Researcher: The target is a CRP/FNR family transcriptional regulator from Bacillaceae, possibly just one domain of it.

Target sequence: MCFRICSVGEIIGELTLFTNEPKYLLTAKVIEDGEVAVIKKDYLEEQLLLNPTLTFEYMQWLSNHARRTQTKFRDLILHGKKGALYSTLIRMCNSYGIRLKNGSILIDLPLKNQDLANFCGTTRESVNRMLNSLKQNGVISVSKGKITIHDLDYLKKEVQCDNCPVEICRIE

Starting nanobody: DVQLQESGGGLVQAGGSLRLSCAASGSILSFFFVGWWRQAPGKEREFVARILKSGKIDLADSVKGRFTISIDSAENTLALQMNRLKPEDTAVYYCFAFNGDDYWGQGTQVTVSS

This is the structural model for those sequences.
Amino acid sequence: MCFRICSVGEIIGELTLFTNEPKYLLTAKVIEDGEVAVIKKDYLEEQLLLNPTLTFEYMQWLSNHARRTQTKFRDLILHGKKGALYSTLIRMCNSYGIRLKNGSILIDLPLKNQDLANFCGTTRESVNRMLNSLKQNGVISVSKGKITIHDLDYLKKEVQCDNCPVEICRIE
Amino acid sequence: DVQLQESGGGLVQAGGSLRLSCAASGSILSFFFVGWWRQAPGKEREFVARILKSGKIDLADSVKGRFTISIDSAENTLALQMNRLKPEDTAVYYCFAFNGDDYWGQGTQVTVSS
Repeated sequence: MCFRICSVGEIIGELTLFTNEPKYLLTAKVIEDGEVAVIKKDYLEEQLLLNPTLTFEYMQWLSNHARRTQTKFRDLILHGKKGALYSTLIRMCNSYGIRLKNGSILIDLPLKNQDLANFCGTTRESVNRMLNSLKQNGVISVSKGKITIHDLDYLKKEVQCDNCPVEICRIE
Repeated sequence: DVQLQESGGGLVQAGGSLRLSCAASGSILSFFFVGWWRQAPGKEREFVARILKSGKIDLADSVKGRFTISIDSAENTLALQMNRLKPEDTAVYYCFAFNGDDYWGQGTQVTVSS
């Protein structure tokens, strides 16, 4: 099961800060070549203790991250596999979407059906069936491994996702 | 098999109006969306306007407030009303329909003189 896709400006490993058992509980996998900055736990903890402005920004980031996790988990539980897939697609639009001139949104991230299944907590076959239904209804197109959303409102209506702030309704 | 036929193109002075029409051999309301693209000489084809099956309308920023897109279901036609035309609107205008496959018309020339 996959919890996040991270890009520039996102932090991983942060849940070890200020804990007595600093142990990583998740695996990070490289999807696209790049560079990361590494900050030692003890150094970052010291800087947070000495700088109230930085601490406030970290607390805001942590609060938003927790809300993203909670709303993802809620979406997986409350709306079944269809709702989980639709929520995942909406979050990917908000995180990786490029608005095309015609109003459609290209999710600028190559995704296999297995990757989506891992996010949704379901099988590749179930995802394939649901994506084919969306294609047949003209809600999406798939080209070169990337999904284009033609009718985002269709997805939002099915999962009743009208109240979620864009900063929380993301995949990161 | 769907065929799209545009009409209403021509020569018009800047500030003038034209109404393009697109007739379809099959039901226009059966498409997931229908719309208009245009191609000026030496440029790539660009989006102008579309109507989704839900009735939602998307317009390019360059034509908002000047162009209106509509469907006449009784005549089974797609229309583009173009007002306050500018020389930069000069292009071949193509009717487009999408139902999972792409369908293009032959294009109609619109020329706006200064």

How does the nanobody sit?

Modeller: Structures and binding effects alike are computed here, not measured. Numbering runs sequentially along each chain. In the binder's CDR1, F32 rests against target Q136, N137 and G138, and F33 against target H150. Framework F47 covers the target's K101 and N102. In CDR2, L52 lies on target D151, while R50 packs against target N102 and hydrogen bonds to S104 and the backbone of N102 and H150. This design is the initial parent sequence, and each mutant is compared with the best design so far.

Researcher: What does F32Y do to the binder's ring over target Q136, N137 and G138?

Modeller: It is predicted to leave the complex about as stable as before, so the parent sequence stays. Tyrosine touches the same residues, and its hydroxyl apparently adds little.

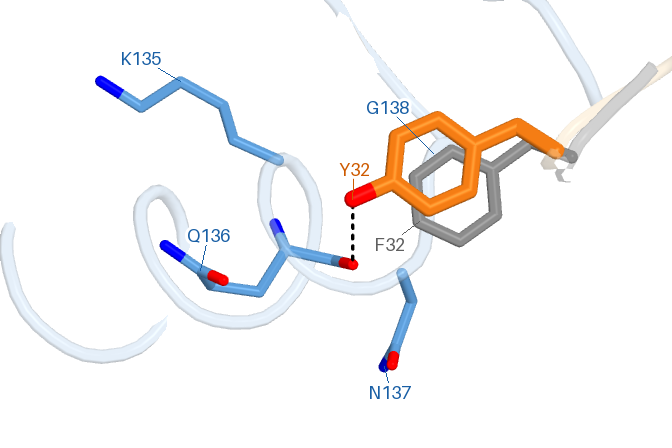
Binder F32Y beside target K135 to G138, with the old side chain gray, the new one orange and target residues blue. These views use one predicted model apiece and draw its polar contacts as dashes; a bond that most other predictions lack is treated as absent in the text.

Researcher: And R50F with D58V? Binder R50 bonds to target N102, S104 and H150, while D58, also in CDR2, only grazes N102 and G103.

Modeller: The pair is predicted to destabilize the complex greatly, and no reliable pose emerges. Phenylalanine cannot donate arginine's hydrogen bonds, a plausible cost, but either substitution could be responsible.

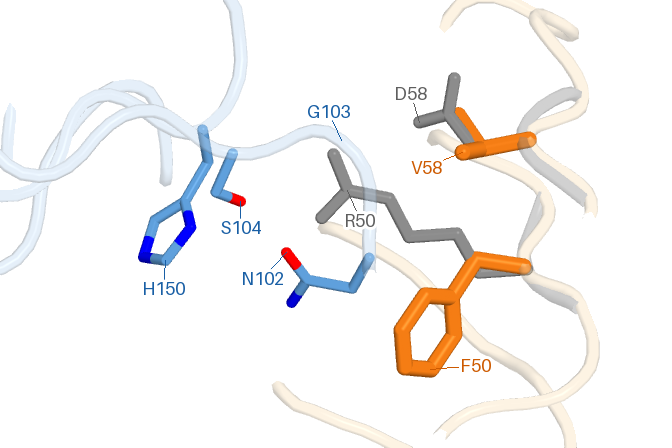
R50F and D58V, overlaid on the parent pose, near target N102, G103, S104 and H150.

Researcher: What if F33R replaces the binder's ring against target H150?

Modeller: Strong destabilization is predicted, with the binder's placement uncertain. A flexible, charged side chain may be a poor substitute for a phenyl ring against histidine.

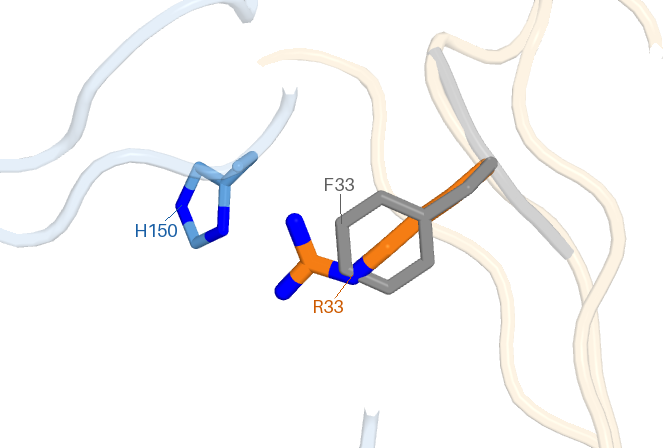
F33R, overlaid on the parent pose, beside target H150.

Researcher: How about D58G alone, at the binder residue that brushes target N102 and G103?

Modeller: It is predicted to destabilize the complex sharply, leaving no dependable pose. Such light contact doesn't explain that. The aspartate might support the binder's own structure, perhaps by positioning R50, but that is conjecture.

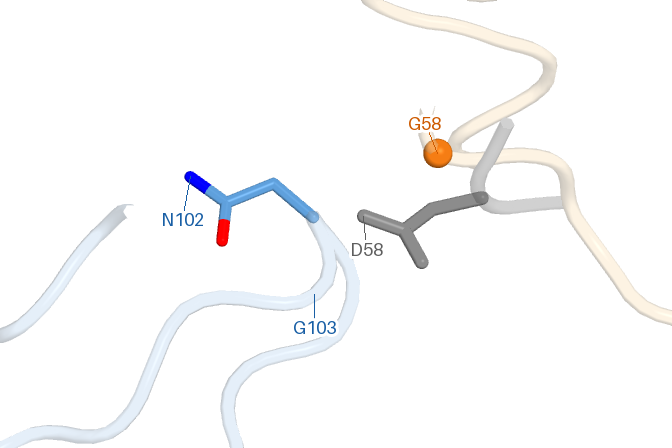
D58G near target N102 and G103.

Researcher: Take R50Y with D58S, changing the binder's hydrogen bond donor to target N102, S104 and H150, and the aspartate near G103.

Modeller: The prediction is a heavily destabilized complex without a settled arrangement. Both replacements are polar, but hydroxyls probably cannot reproduce what the charged groups do. Their separate effects are unknown.

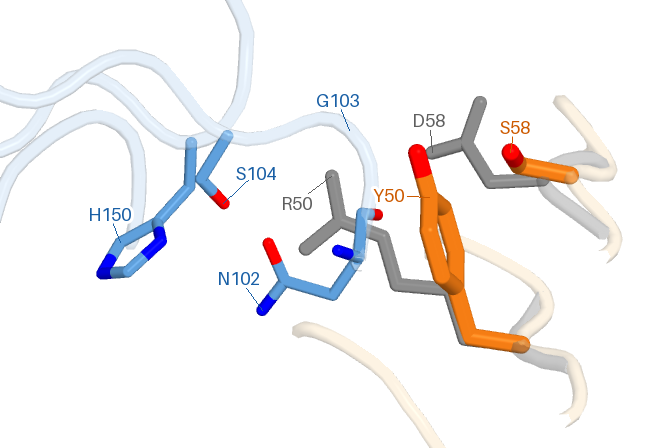
R50Y and D58S, overlaid on the parent pose, near target N102, G103, S104 and H150.

Researcher: What about F33Q, a neutral amide in place of the binder's ring on target H150?

Modeller: This too is predicted to destabilize the complex greatly, and its pose is unreliable. Since glutamine is uncharged, losing the ring may be the problem it shares with arginine.

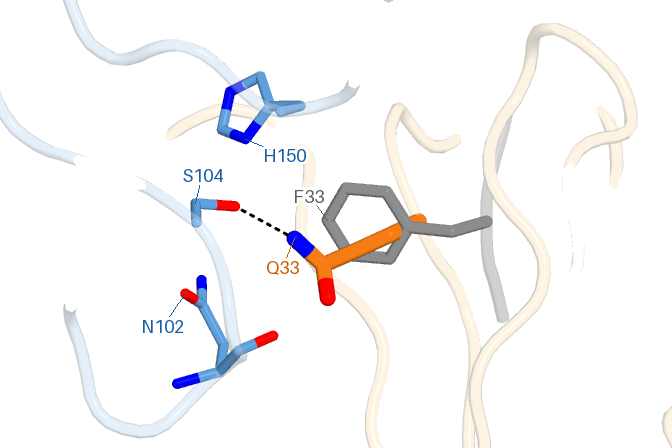
F33Q near target N102, S104 and H150.

Researcher: Consider F32I, R50S and S54K. Binder F32 covers target Q136 to G138, R50 bonds to N102, S104 and H150, and S54 in CDR2 skims D151.

Modeller: Together they are predicted to destabilize the complex severely, with no trustworthy pose. Serine is probably too short to span arginine's partners, although the other substitutions may contribute.

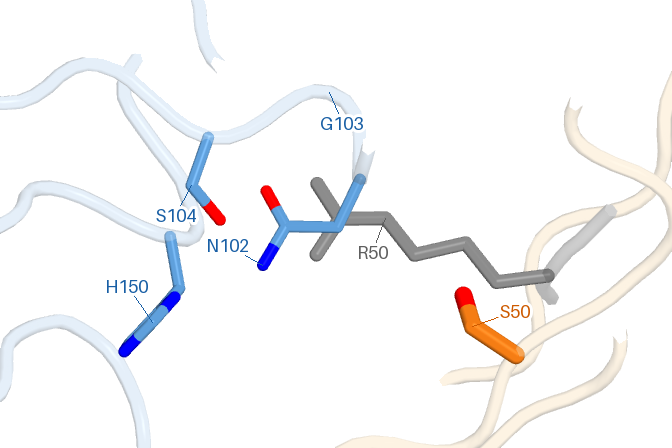
The R50S substitution near target N102, G103, S104 and H150.

Researcher: And S54M with D58S? Binder S54 has only marginal contact with target D151, as D58 does with N102 and G103.

Modeller: The model predicts a large destabilization and cannot place the binder confidently. Those faint contacts offer no explanation. Losing D58 fits the glycine result, but methionine's share is unresolved.

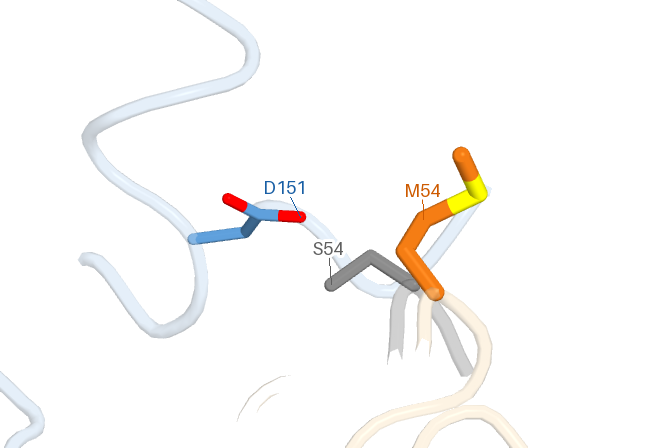
S54M, overlaid on the parent pose, beside target D151.

Researcher: What happens with L52I, where the binder's leucine rests on target D151?

Modeller: It is predicted to stabilize the complex, and this mutant becomes the parent sequence. I52 touches target G138 and H150 as well as D151. Binder K53 now hydrogen bonds to the backbone of target Q136 and packs against N137, and binder S54 forms a backbone-to-backbone hydrogen bond with N137. Branching closer to the main chain may seat CDR2 more snugly against the end of that target helix.

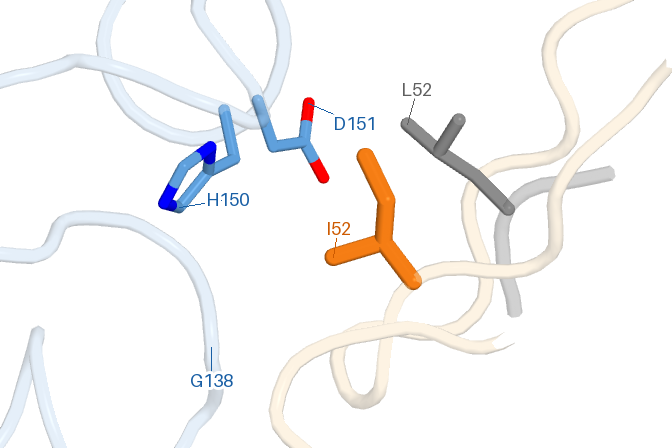
L52I beside target G138, H150 and D151.

Researcher: On that background, what about R50T with K56L? Binder R50 still bonds to target N102, S104 and H150, and K56 in CDR2 lies against D151.

Modeller: A major destabilization of the complex is predicted, with no clear pose. Threonine lacks arginine's reach and leucine removes a positive charge near an aspartate, so either could matter.

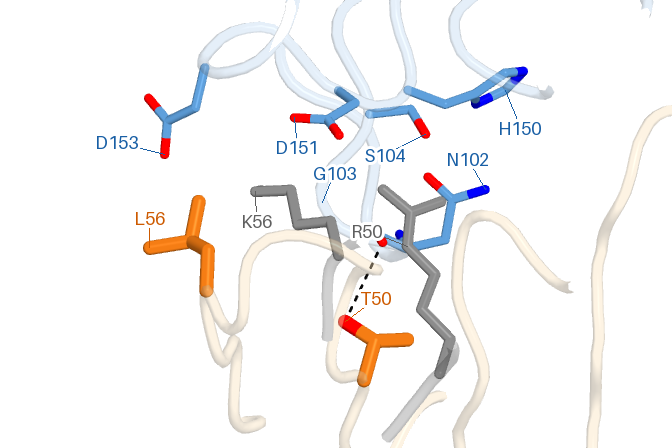
R50T and K56L near target N102 to S104, H150, D151 and D153.

Researcher: How do F32Y, K56A and F98N fare together? Binder F32 now sits on target G138, K56 on D151, and F98, in CDR3, on S141.

Modeller: The combination is predicted to stabilize the complex, and all three substitutions enter the parent sequence. Y32 keeps G138 and A56 keeps D151, while N98 has no consistent contact with the target. The contacts don't account for the gain, and no substitution can take the credit alone.

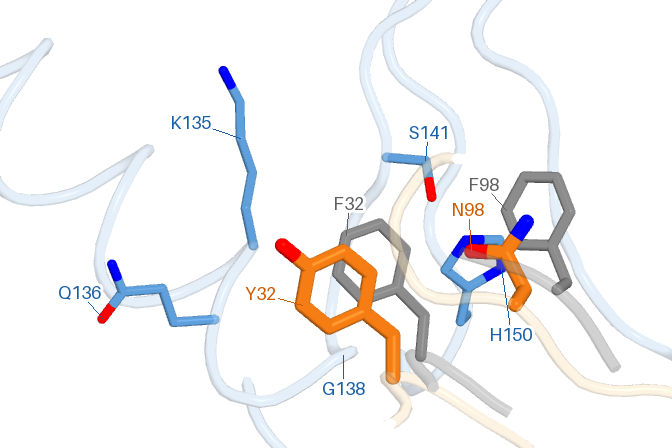
F32Y and F98N near target K135, Q136, G138, S141 and H150.

Researcher: What if A56K restores the binder's lysine where alanine touches target D151?

Modeller: Predicted stability is essentially unchanged, so the parent sequence keeps alanine. Lysine packs against D151 too, while binder K53 loses its hydrogen bond to the backbone of target Q136. A positive charge at binder position 56 seems to offer no net advantage.

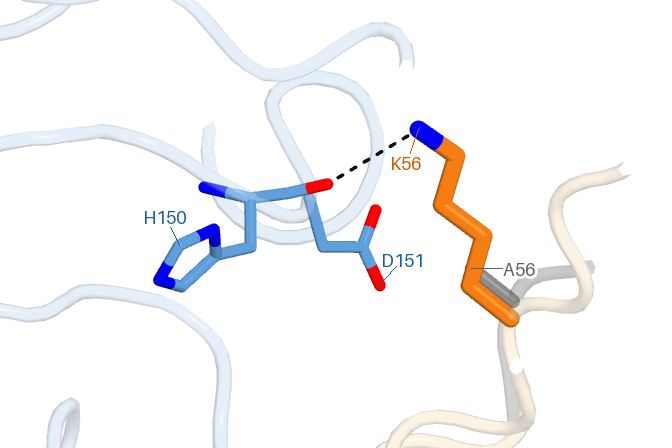
A56K beside target H150 and D151.

Researcher: And Y32R with R50S, replacing the binder's ring on target G138 and its arginine bonded to N102, S104 and H150?

Modeller: This mutant is predicted to destabilize the complex markedly, and its binding mode is uncertain. Arginine at 32 evidently doesn't make up for the changes, but whether it is harmful itself cannot be separated from losing R50.

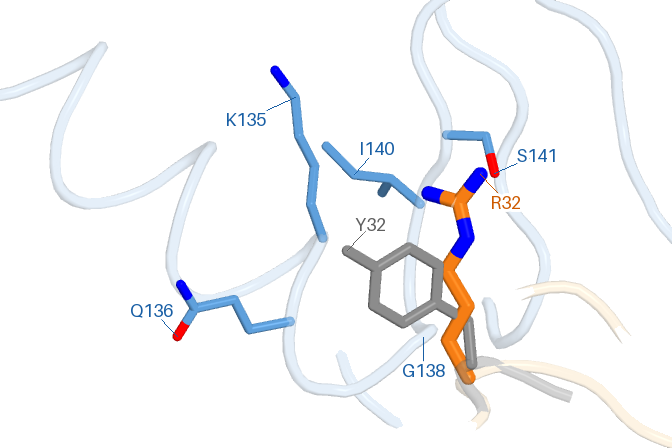
Y32R, overlaid on the parent pose, near target K135, Q136, G138, I140 and S141.

Researcher: What about F33L, I52Q and K53S? Binder F33 touches target H150, I52 touches G138 and H150, and K53 bonds to the Q136 backbone while resting on N137.

Modeller: Predicted stability falls steeply, and no convincing pose remains. The substitutions remove a ring, make a hydrophobic contact polar and shorten a long side chain. Any of these could loosen the fit.

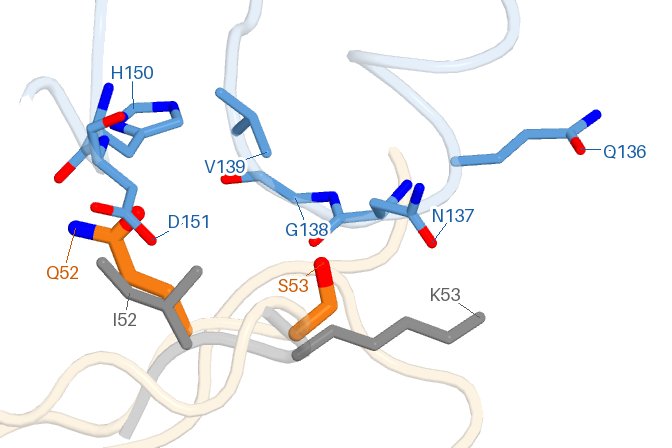
I52Q and K53S, overlaid on the parent pose, near target Q136 to V139, H150 and D151.

Researcher: Take Y32M with N98F. Binder Y32 lies on target G138, and N98 has no lasting partner on the target.

Modeller: These are predicted to stabilize the complex, and both pass into the parent sequence. M32 keeps G138 and also reaches S141, on a target strand, where the restored F98 packs again. Flexible methionine and the ring may cover that surface well together. Still, an earlier mutant improved while losing F98, so its own contribution is unclear.

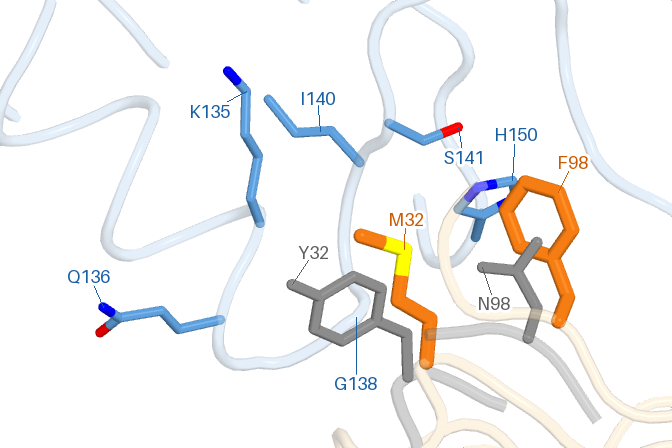
Y32M and N98F near target K135, Q136, G138, I140, S141 and H150.

Researcher: What does S54T do? Binder S54 now has a backbone-to-backbone bond with target N137 and a hydrogen bond to D151.

Modeller: It is predicted neither to stabilize nor to destabilize the complex appreciably, and serine stays. T54 keeps the D151 bond and packs against target Y154, but the N137 bond disappears, as does binder I52's contact with target G138. The gain and losses may roughly cancel.

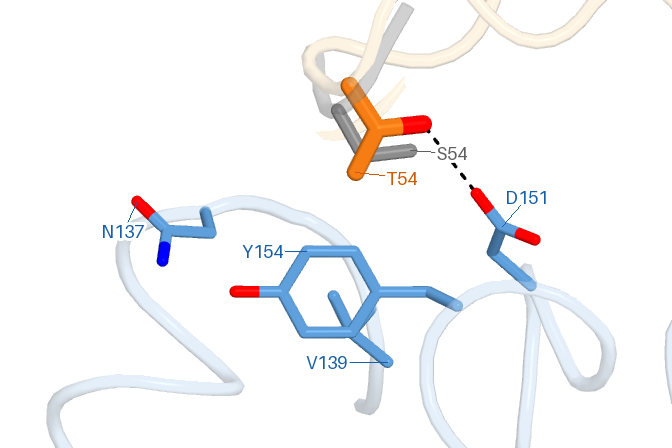
S54T near target N137, V139, D151 and Y154.

Researcher: And F33Y together with S54T, changing the binder's ring on target H150 and the serine bonded to N137 and D151?

Modeller: The complex is predicted to be about as stable as with the parent sequence, which is retained. Y33 stays against H150 and adds a hydrogen bond to target N102, while T54 brings the same exchange of contacts as before. Since S54T alone was neutral, tyrosine appears tolerated, probably because it preserves the ring, with no evident benefit from the added bond.

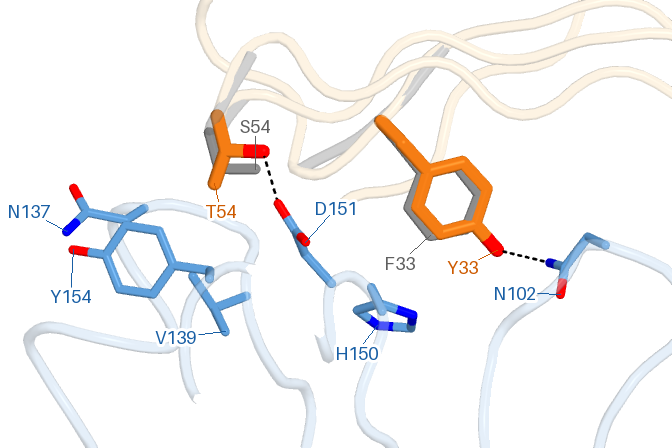
S54T and F33Y near target N102, N137, V139, H150, D151 and Y154.

Researcher: How about F33M, R50T and F98L? Binder F33 meets target H150, R50 bonds to N102, S104 and H150, and F98 meets S141.

Modeller: They are predicted to destabilize the complex greatly, leaving the pose undetermined. Removing both the ring at 33 and the arginine at 50 is a likely cause, though the individual effects are not isolated.

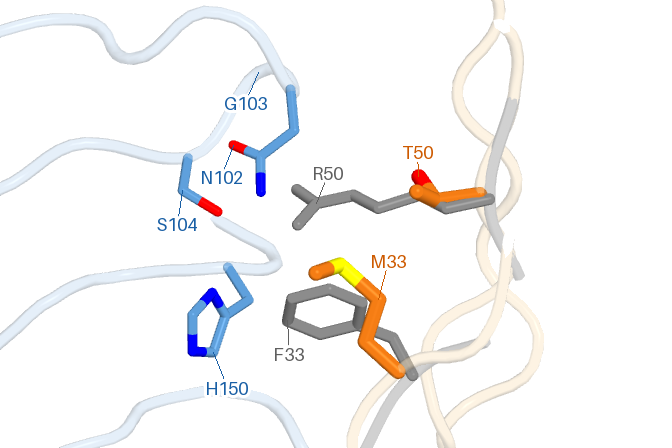
R50T and F33M, overlaid on the parent pose, near target N102, G103, S104 and H150.

Researcher: Which design comes out best overall?

Modeller: The one carrying F32M, L52I and K56A relative to the start. It is predicted to form a far more stable complex, with moderate confidence in the interface, which also includes a salt bridge from binder framework E44 to target K101.

Final sequence: DVQLQESGGGLVQAGGSLRLSCAASGSILSFMFVGWWRQAPGKEREFVARIIKSGAIDLADSVKGRFTISIDSAENTLALQMNRLKPEDTAVYYCFAFNGDDYWGQGTQVTVSS

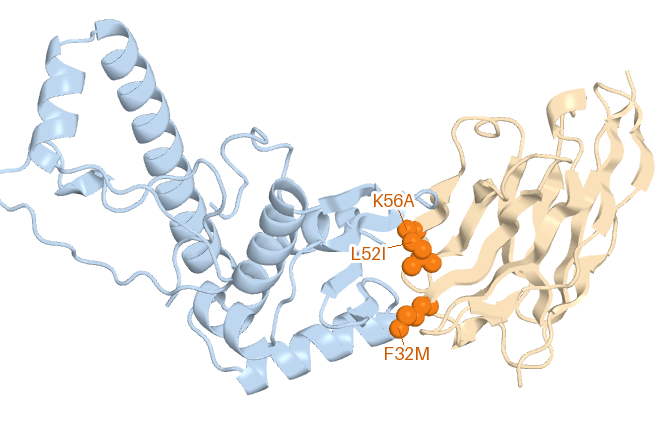
The whole final complex, with the target pale blue, the binder pale orange and side chains that differ from the start as orange spheres.

Researcher: So what does this target want from a binder?

Modeller: The predictions favor an aromatic ring, phenylalanine or tyrosine, at binder position 33 against target H150. They favor keeping R50 to hydrogen bond with target N102, S104 and H150, although it was never replaced alone, and keeping D58 despite its slight contact. Binder F47 and E44 meet the target's K101 and N102 loop, but neither was varied.

Isoleucine at binder position 52 is the clearest single gain, covering target G138 and H150 while K53 and S54 engage Q136 and N137. Binder position 54 suits a small hydroxyl side chain near target D151, and 56 accepts alanine or lysine. M32 and F98 are favored as a pair over target G138 and S141.

The predictions argue against arginine or glutamine at binder position 33 and against glycine at 58. Replacing R50 or D58 is best avoided generally, since every mutant lacking either was predicted to be much less stable.